An isoleucine on a strand, with acidic residues and an arginine for neighbours, marked a small site on the Activator of Hsp90 ATPase homologue 1/2-like C-terminal domain-containing protein from Bacillaceae. The binder was an antibody Fv. Every structure and effect on binding below was a model's plausible estimate, not a measurement.

Target: MMEKQGSLPEIRKTIIVDAPIEKVWEAVSTSDGIAGWWMPSTFEPILGKEFILHAGPYGDSPCKVTELIPYDRVGFDWGKDWHMSFELQQLAGDRTEFALVIPAGIMRE

Starting Fv: VH: EVQLQQSGAELVKPGASVKLSCTASGFTSTNALSHWVKQRPEQGLEWIGRIDPKYGKIKYDPKFQGKATITADTSSNSAYLQLSSLTSEDTAVYYCSRHDLRDDKFYWGQGTLVTVSA VL: DIQMTQSPSSLSASLGGKVTITCKASQDVHIYLAWYQHKPGKGPRLLIHYASKLEPGIPSRFSGSGSGRDYSFSISNLEPEDIATYYCLQELSLWTFGGGTKLEIK

Modelled complex:
């Protein structure tokens, strides 16, 4: 029996938020907004800016903003090997599609 | 060093279509946006739209909906602007820009003159 | 849609002098405001990003400031190479250029 080594698939979790894209953008692109639904951080909405994600008992994680397109996408490197992004899409009726994305990669162990 | 090379000048008749290209050379990120900008003679710069090829997202200024079609080909590191149903109002220089999201740098092409003449 | 009102539409100034150009946005653009230089026959050149961040290779005689809806751009110690049209650009919600300011040096 052959063991397969391969890349990890993309992780994408999508929800629809009953709010206009401007409000959802504030929630995912400011330190106060991110703290309200995710976790505390020193996030600043500046491409290339380094920040700290406060993961409670697991300690602080260094991060760097790697994608920043207002009302569309914010992404960051999380520690050494992780990348995460928040993607928005305006929908009808003052609703917003929000996706949390971890891109595909290779992980061993 | 990244350089954007735009396709050559175009002389076209009213009612026709034209497709302009913008190709990046040198080191480039796969995570980049391409923008298109119009400048009519003696006028200012107008944004036409952008494409995010990683996610297939395209945005246009409402004034260019139905006039402009923006596409990209990541394998050739190229972005394209197609203009349809040309009129004298489409006579302009068209600039492309590439926004590399990795390092937040902007690159600009030299411009392509489109002349619409009967 | 965010409108940008750029003033003045043209300027005439002396070598070694200083000029200031302003842009007012129709709504808060949260420092997503850039300043561009454009010369005929060349592509636009980014000078200042995020309202006040000088791009690499741009001389320090160029500067920008502002927040909210109100932004300013200045060139000090004017040189002949500064003859150009200057544009503000808001990048918060899509892109909107200001109307431009033609700078002449006499």
């Amino acid at each position: 029996m052959m063991e397969k080594q391969g890349s990890l698939p993309e992780i994408r979790k999508t929800i629809i938020v009953d709010a206009p894209i401007e409000k959802v953008w504030e929630a995912v692109s400011t330190s106060d907004g991110i703290a309200g639904w995710w976790m505390p951080s020193t996030f600043e909405p500046i491409l290339g800016k380094e920040f700290i994600l406060h993961a409670g008992p697991y300690g602080d994680s260094p991060c760097k903003v790697t994608e920043l397109i207002p009302y569309d996408r914010v992404g960051f490197d999380w520690g050494k090997d992780w990348h995460m992004s928040f993607e928005l899409q305006q929908l009808a009726g003052d609703r917003t599609e929000f996706a949390l994305v971890i891109p595909a990669g290779i992980m061993r162990e | 060093e990244v350089q954007l090379q735009q396709s050559g000048a175009e002389l076209v008749k009213p009612g026709a279509s034209v497709k302009l290209s913008c190709t990046a050379s040198g080191f480039t990120s796969t995570n980049a946006l391409s923008h298109w900008v119009k400048q009519r003679p003696e006028q200012g710069l107008e944004w036409i739209g952008r494409i995010d090829p990683k996610y297939g997202k395209i945005k246009y200024d409402p004034k260019f909906q139905g006039k402009a079609t923006i596409t990209a080909d990541t394998s050739s590191n190229s972005a394209y602007l197609q203009l349809s149903s040309l009129t004298s109002e489409d006579t302009a220089v068209y600039y492309c820009s590439r926004h590399d999201l990795r390092d937040d740098k902007f690159y600009w092409g030299q411009g392509t003159l489109v002349t619409v003449s009967a | 849609d965010i409108q940008m009102t750029q003033s003045p539409s043209s300027l005439s100034a002396s070598l070694g002098g200083k000029v200031t150009i302003t842009c007012k946005a129709s709504q808060d653009v949260h420092i997503y405001l850039a300043w561009y230089q454009h010369k005929p026959g060349k592509g636009p050149r980014l000078l200042i990003h995020y309202a006040s961040k000088l791009e690499p290779g741009i001389p320090s005689r160029f500067s920008g400031s502002g927040s909210g809806r109100d932004y300013s751009f200045s060139i000090s110690n004017l040189e002949p190479e500064d003859i150009a049209t200057y544009y503000c650009l808001q990048e918060l919600s899509l892109w909107t250029f200001g109307g431009g300011t033609k700078l002449e040096i006499k």

Numbering ran sequentially along each chain. Binder residues are marked heavy-chain or light-chain, and unmarked residues belong to the target.

Heavy-chain L101F, in CDR-H3, was predicted to strengthen binding greatly. The starting Fv had no reliable placement on the target, whereas the new phenylalanine settled against Leu47, Glu67 and Ile69. Its broad, nonpolar ring probably bridged the loop and strand better than leucine could. This mutant became the current lead.

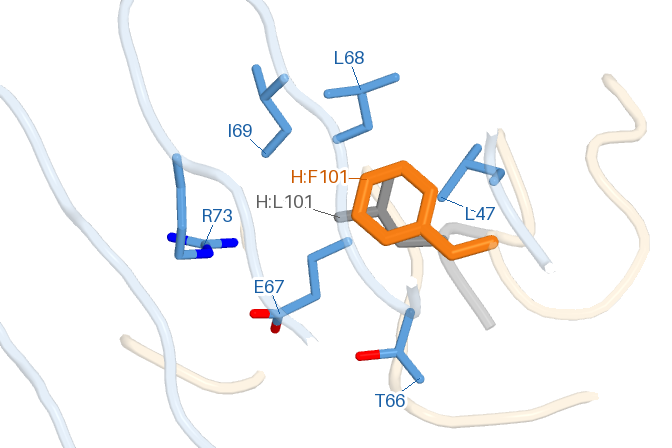
Heavy-chain L101F near Leu47, Glu67 and Ile69, with the old side chain gray, the new one orange and target residues blue. These views use one predicted model apiece and draw its polar contacts as dashes; the text follows the consensus of the predictions, so the two can differ.

With heavy-chain L33I, in CDR-H1, the modelled interface deteriorated. Both isomers lay against Ile69. The light chain gained contacts with Pro45, Ile46 and Leu68, but heavy-chain Asn31 lost its hydrogen bond to the Thr66 backbone. Branching closer to the backbone may have fitted less well here.

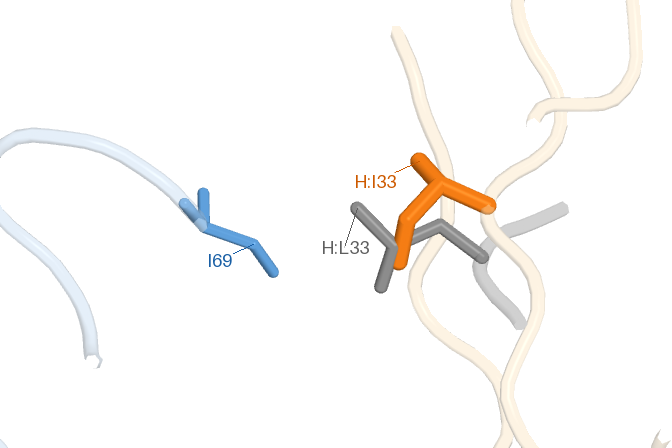
Heavy-chain L33I beside Ile69.

Heavy-chain F101Y was inferior by the score. Tyrosine kept the contact with Ile69 but left Leu47 and Glu67, and the hydrogen bond to Thr66 also disappeared. A hydroxyl is costly to bury without a partner, which may explain the result.

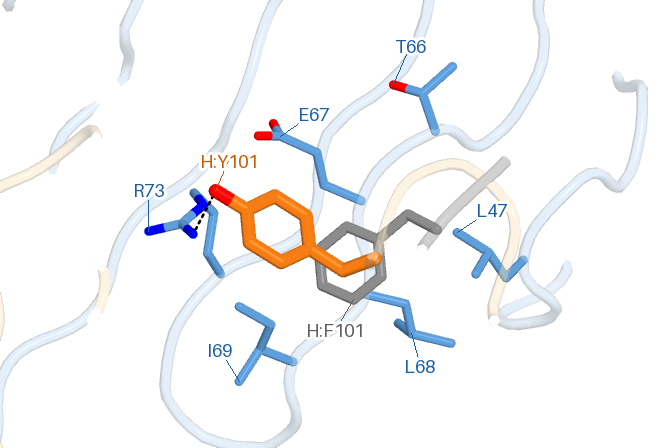
Heavy-chain F101Y near Leu47, Glu67 and Ile69.

Heavy-chain N31R/D100E, in CDR-H1 and CDR-H3, was predicted to strengthen binding. Asparagine had bonded to the Thr66 backbone; arginine instead lay along Glu67 and formed a salt bridge with it, displacing heavy-chain Lys54 as its partner, despite the like charge of nearby Arg73. Heavy-chain Tyr55 gained a hydrogen bond to Arg73. Neither acid at heavy-chain position 100 touched the target steadily, but the substitutions were not tested separately. Both were carried forward in the current lead.

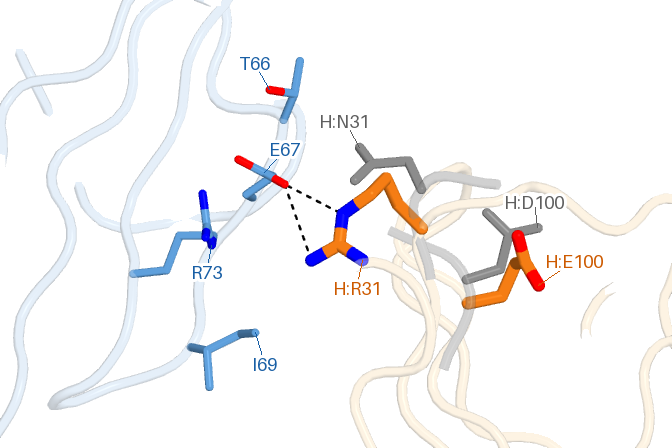
Heavy-chain N31R/D100E with Thr66, Glu67 and Arg73.

The modelled interface deteriorated sharply when heavy-chain Y55N/H99F (CDR-H2 and CDR-H3) was combined with light-chain K53L (CDR-L2). Tyrosine had hydrogen-bonded to Glu67 and Arg73 and rested against the latter, which asparagine only grazed. The new phenylalanine met Leu47 and the leucine met Ile46, but the pose shifted, and heavy-chain Arg31 and Arg50 lost their salt bridges to Glu67 and Asp72. No single substitution could be blamed.

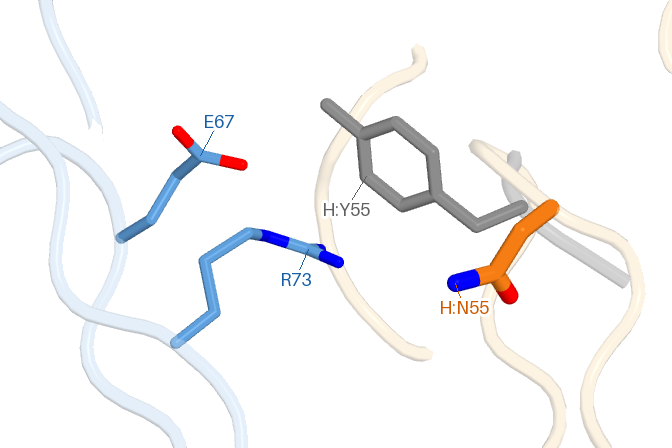
Heavy-chain Y55N beside Glu67 and Arg73.

Heavy-chain R31N/R102P proved inferior by the score. The restored asparagine hydrogen-bonded to Glu67 and Arg73, and the CDR-H3 proline touched Thr66, where arginine had made no lasting contact. However, the salt bridge from heavy-chain position 31 was gone, as was the bond from heavy-chain Tyr55 to Arg73. Either those losses or a stiffer loop could have been responsible.

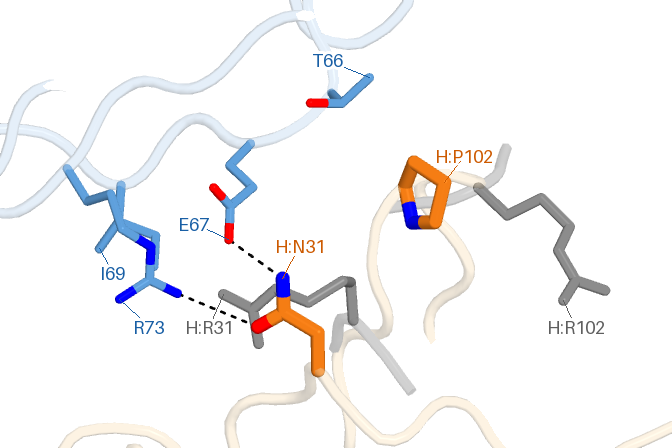
Heavy-chain R31N/R102P among Thr66, Glu67 and Arg73.

On its own, heavy-chain Y55N was predicted to weaken binding. The short amide made no stable contact, and heavy-chain Arg31 gave up its salt bridge to Glu67 and bonded to His83. New salt bridges from heavy-chain Asp52 and Lys54 did not compensate. Tyrosine's reach, with a ring to support Arg73 and a hydroxyl to bond, apparently mattered.

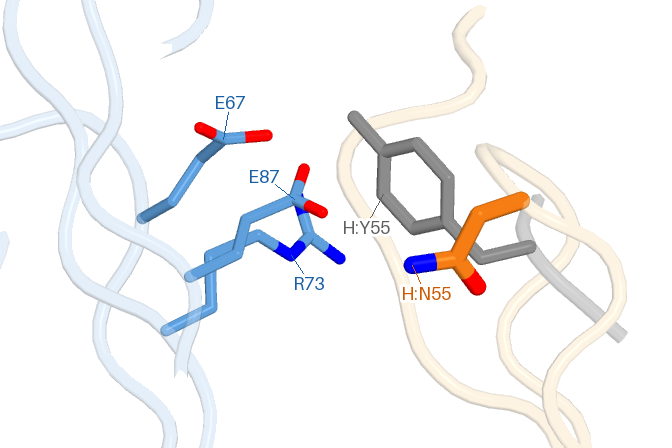
Heavy-chain Y55N with Glu67, Arg73 and Glu87.

Heavy-chain L33F was far inferior by the score. Leucine had sat against Ile69, but with phenylalanine the complex could no longer be placed with confidence. The rigid ring was probably too bulky for this spot.

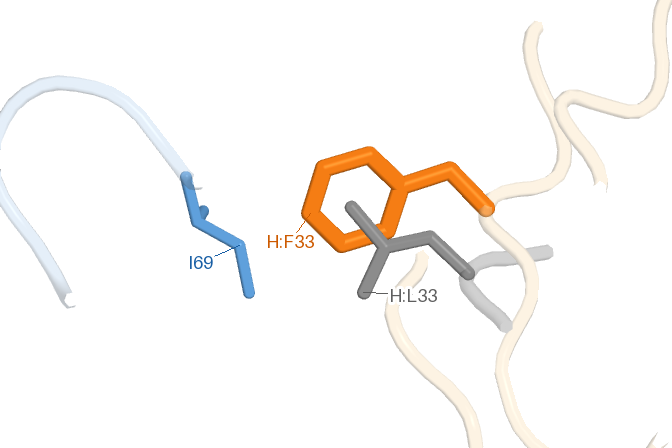
Heavy-chain L33F next to Ile69.

Heavy-chain R31H left predicted binding essentially unchanged. Histidine still lay against Glu67, with a hydrogen bond replacing the salt bridge, and avoided arginine's charge conflict with Arg73. Heavy-chain Lys54 resumed its pairing with Glu67, so the exchange seemed to balance. The current lead kept arginine.

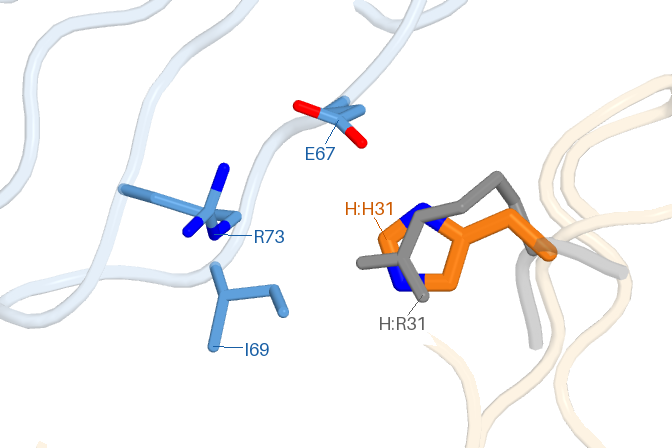
Heavy-chain R31H near Glu67 and Arg73.

Heavy-chain L33Y was predicted to weaken binding severely. Where leucine had met Ile69, tyrosine left no dependable pose, again suggesting too little room for an aromatic ring.

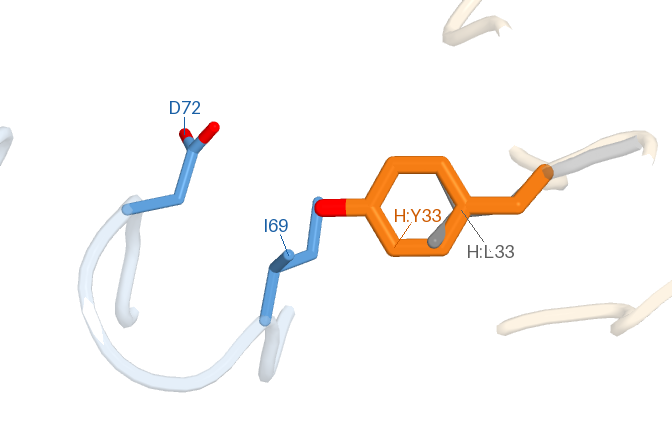
Heavy-chain L33Y, laid onto the earlier design's pose, with Ile69 and Asp72.

The modelled interface deteriorated with heavy-chain R31K. Lysine touched Glu67 but formed no salt bridge, and heavy-chain Tyr55 lost its bond to Arg73. Positive charge alone was evidently insufficient; the flat groups of arginine and histidine may have been better shaped to bond with Glu67 while lying against it.

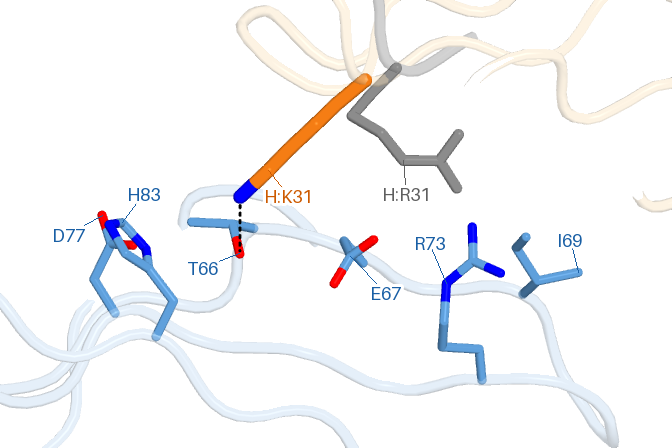
Heavy-chain R31K near Glu67, Arg73 and His83.

Heavy-chain D52S, in CDR-H2, was inferior by the score. Aspartate had only brushed Ile69, and serine made no persistent contact. Heavy-chain Arg31 moved toward Thr66 and His83, while heavy-chain Tyr55 lost its bond to Arg73. The aspartate may therefore have acted indirectly, by positioning its neighbours.

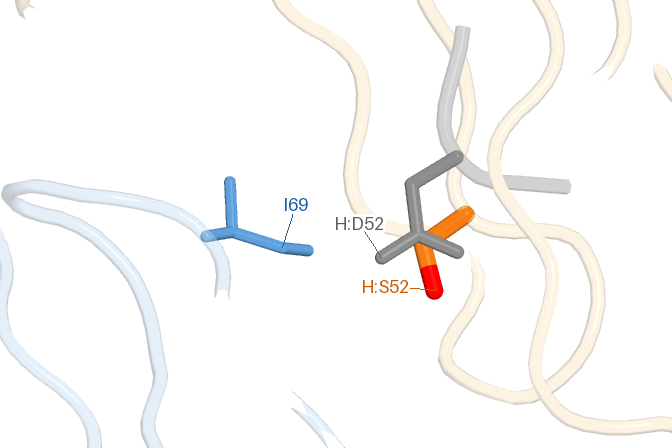
Heavy-chain D52S beside Ile69.

Heavy-chain F101Y together with light-chain S93L, in CDR-L3, was predicted to weaken binding greatly. Tyrosine preserved the phenylalanine's contacts with Leu47, Glu67 and Ile69, and leucine met Tyr71 as serine had. The contacts did not explain the decline.

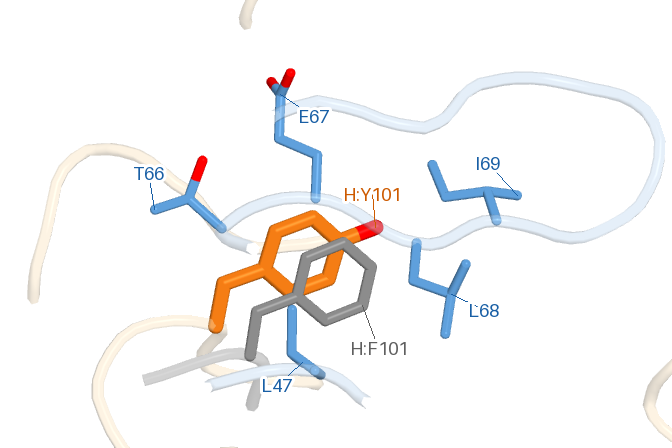
Heavy-chain F101Y against Leu47, Glu67 and Ile69.

Heavy-chain R31H with light-chain K53L was about level by the score. Histidine again traded the salt bridge to Glu67 for a hydrogen bond, and the leucine, like the lysine before it, found no regular partner. Heavy-chain Lys54 paired with Glu67, perhaps offsetting lost bonds to Asp72 and Arg73. Neither substitution was kept.

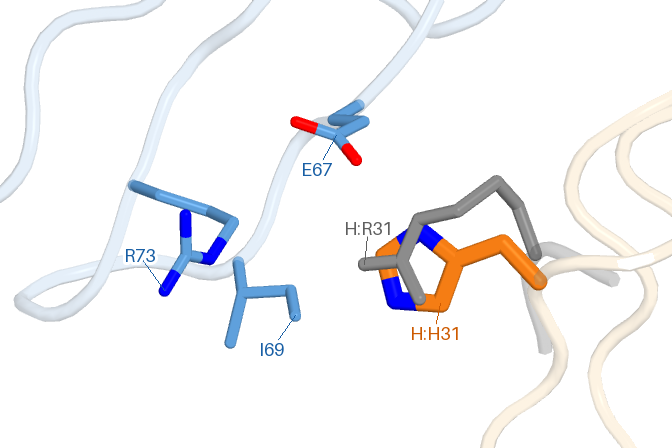
Heavy-chain R31H with Glu67, Ile69 and Arg73.

When heavy-chain F101Y was made alone in the current lead, the modelled interface deteriorated markedly. The ring still touched Leu47, Glu67 and Ile69, and light-chain Leu92 even gained Pro70. Lost contacts thus could not account for tyrosine's repeated poor showing, and an unsatisfied hydroxyl remained the likeliest cause.

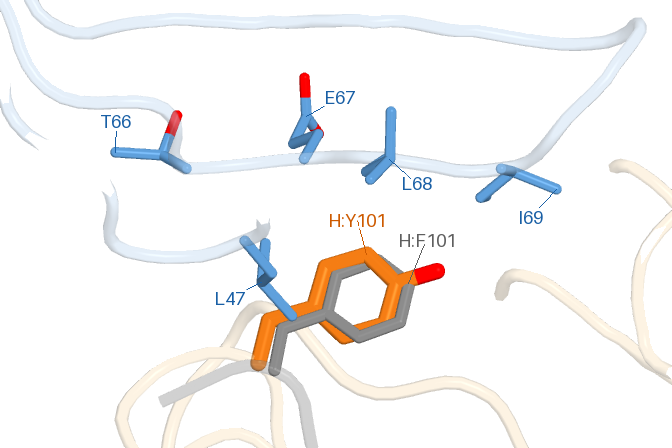
Heavy-chain F101Y among Leu47, Glu67, Leu68 and Ile69.

Light-chain E91F, in CDR-L3, made little difference to predicted binding and was not retained. Glutamate had just skimmed Pro70, and phenylalanine had no consistent target contact. Added hydrophobic surface presumably offered nothing where it met no partner.

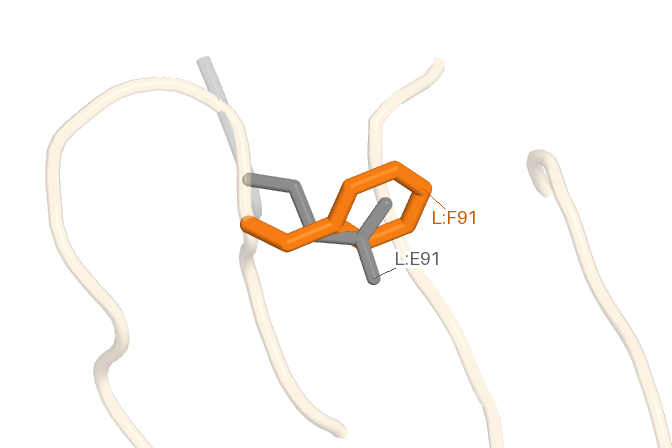
Light-chain E91F, with no target residue close enough to be drawn.

The modelled interface improved with light-chain H30G/K53L/E55R, spanning CDR-L1 and CDR-L2. Of the substituted residues, none had engaged the target before, and only the leucine did now, lying against Ile46. Light-chain Ile31 joined it there, while light-chain Tyr32 hydrogen-bonded to Trp25 and touched Leu68. This nonpolar cover apparently outweighed the lost salt bridge from heavy-chain Arg50 to Asp72. Because K53L had brought no gain in earlier combinations, credit belonged to the set, which passed into the current lead.

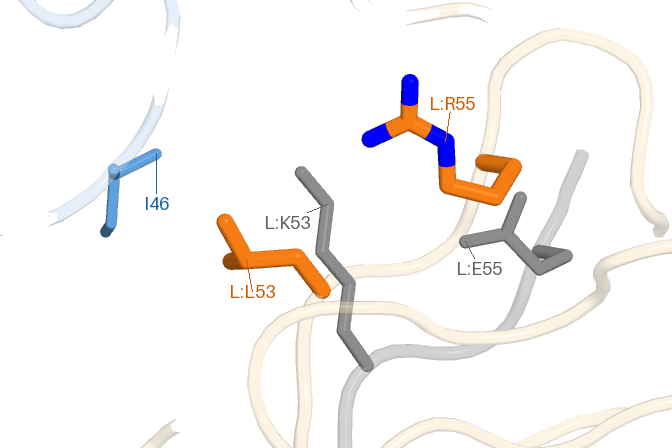
Light-chain K53L/E55R with Ile46.

Heavy-chain L33F/D52W was far inferior by the score. Phenylalanine kept leucine's contact with Ile69, and tryptophan pressed on Glu67, Ile69 and Arg73, where aspartate had made glancing contact at most. Yet heavy-chain Phe101 came off Ile69, heavy-chain Tyr55 off Arg73 and light-chain Ile31 off Ile46. The large rings seemed to crowd out better-fitting residues.

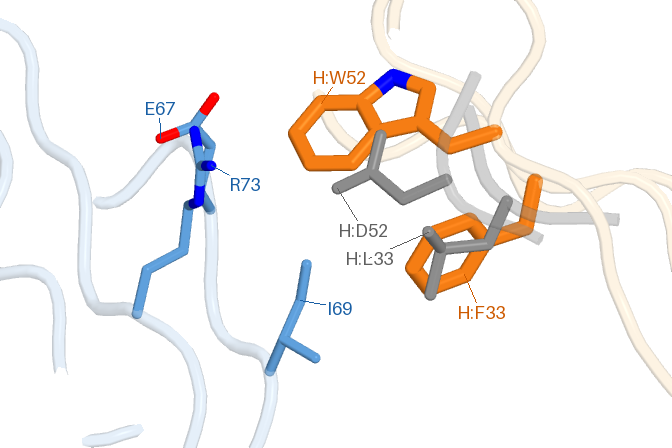
Heavy-chain L33F/D52W with Glu67, Ile69 and Arg73.

The best design overall carried heavy-chain N31R/D100E/L101F and light-chain H30G/K53L/E55R. It was far superior to the start by the score, and its interface was predicted with confidence.

Final Fv: VH: EVQLQQSGAELVKPGASVKLSCTASGFTSTRALSHWVKQRPEQGLEWIGRIDPKYGKIKYDPKFQGKATITADTSSNSAYLQLSSLTSEDTAVYYCSRHEFRDDKFYWGQGTLVTVSA VL: DIQMTQSPSSLSASLGGKVTITCKASQDVGIYLAWYQHKPGKGPRLLIHYASLLRPGIPSRFSGSGSGRDYSFSISNLEPEDIATYYCLQELSLWTFGGGTKLEIK

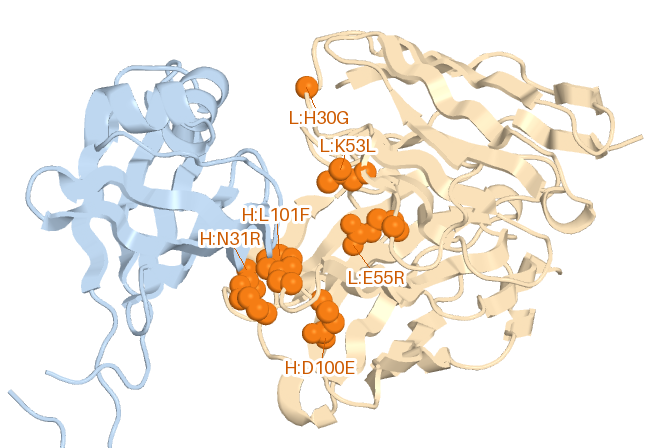
The whole final complex, with the target pale blue, the binder pale orange and side chains that differ from the start as orange spheres.

At this site, the predictions favored a nonpolar centre with a polar rim. The centre needed phenylalanine at heavy-chain position 101, spanning Leu47, Glu67 and Ile69, and leucine at heavy-chain position 33 against Ile69. On the rim, Glu67 was best met by arginine or histidine at heavy-chain position 31 and Arg73 by heavy-chain Tyr55, with heavy-chain Asp52 retained nearby and heavy-chain Lys57 pairing with Asp72. In the favored model, light-chain Ile31, Tyr50 and Leu53 covered Ile46, light-chain Tyr32 reached Trp25, Leu68 and Pro70, and light-chain Leu92 and Ser93 met Tyr71, although none of these was tested alone.

In the heavy chain, the predictions disfavored a hydroxyl on the ring at position 101, isoleucine or aromatic bulk at 33, lysine at 31, serine at 52 and a short amide at 55. Extra contacts were no guarantee of better predicted binding, particularly when they came at the expense of those already around Glu67, Ile69 and Arg73.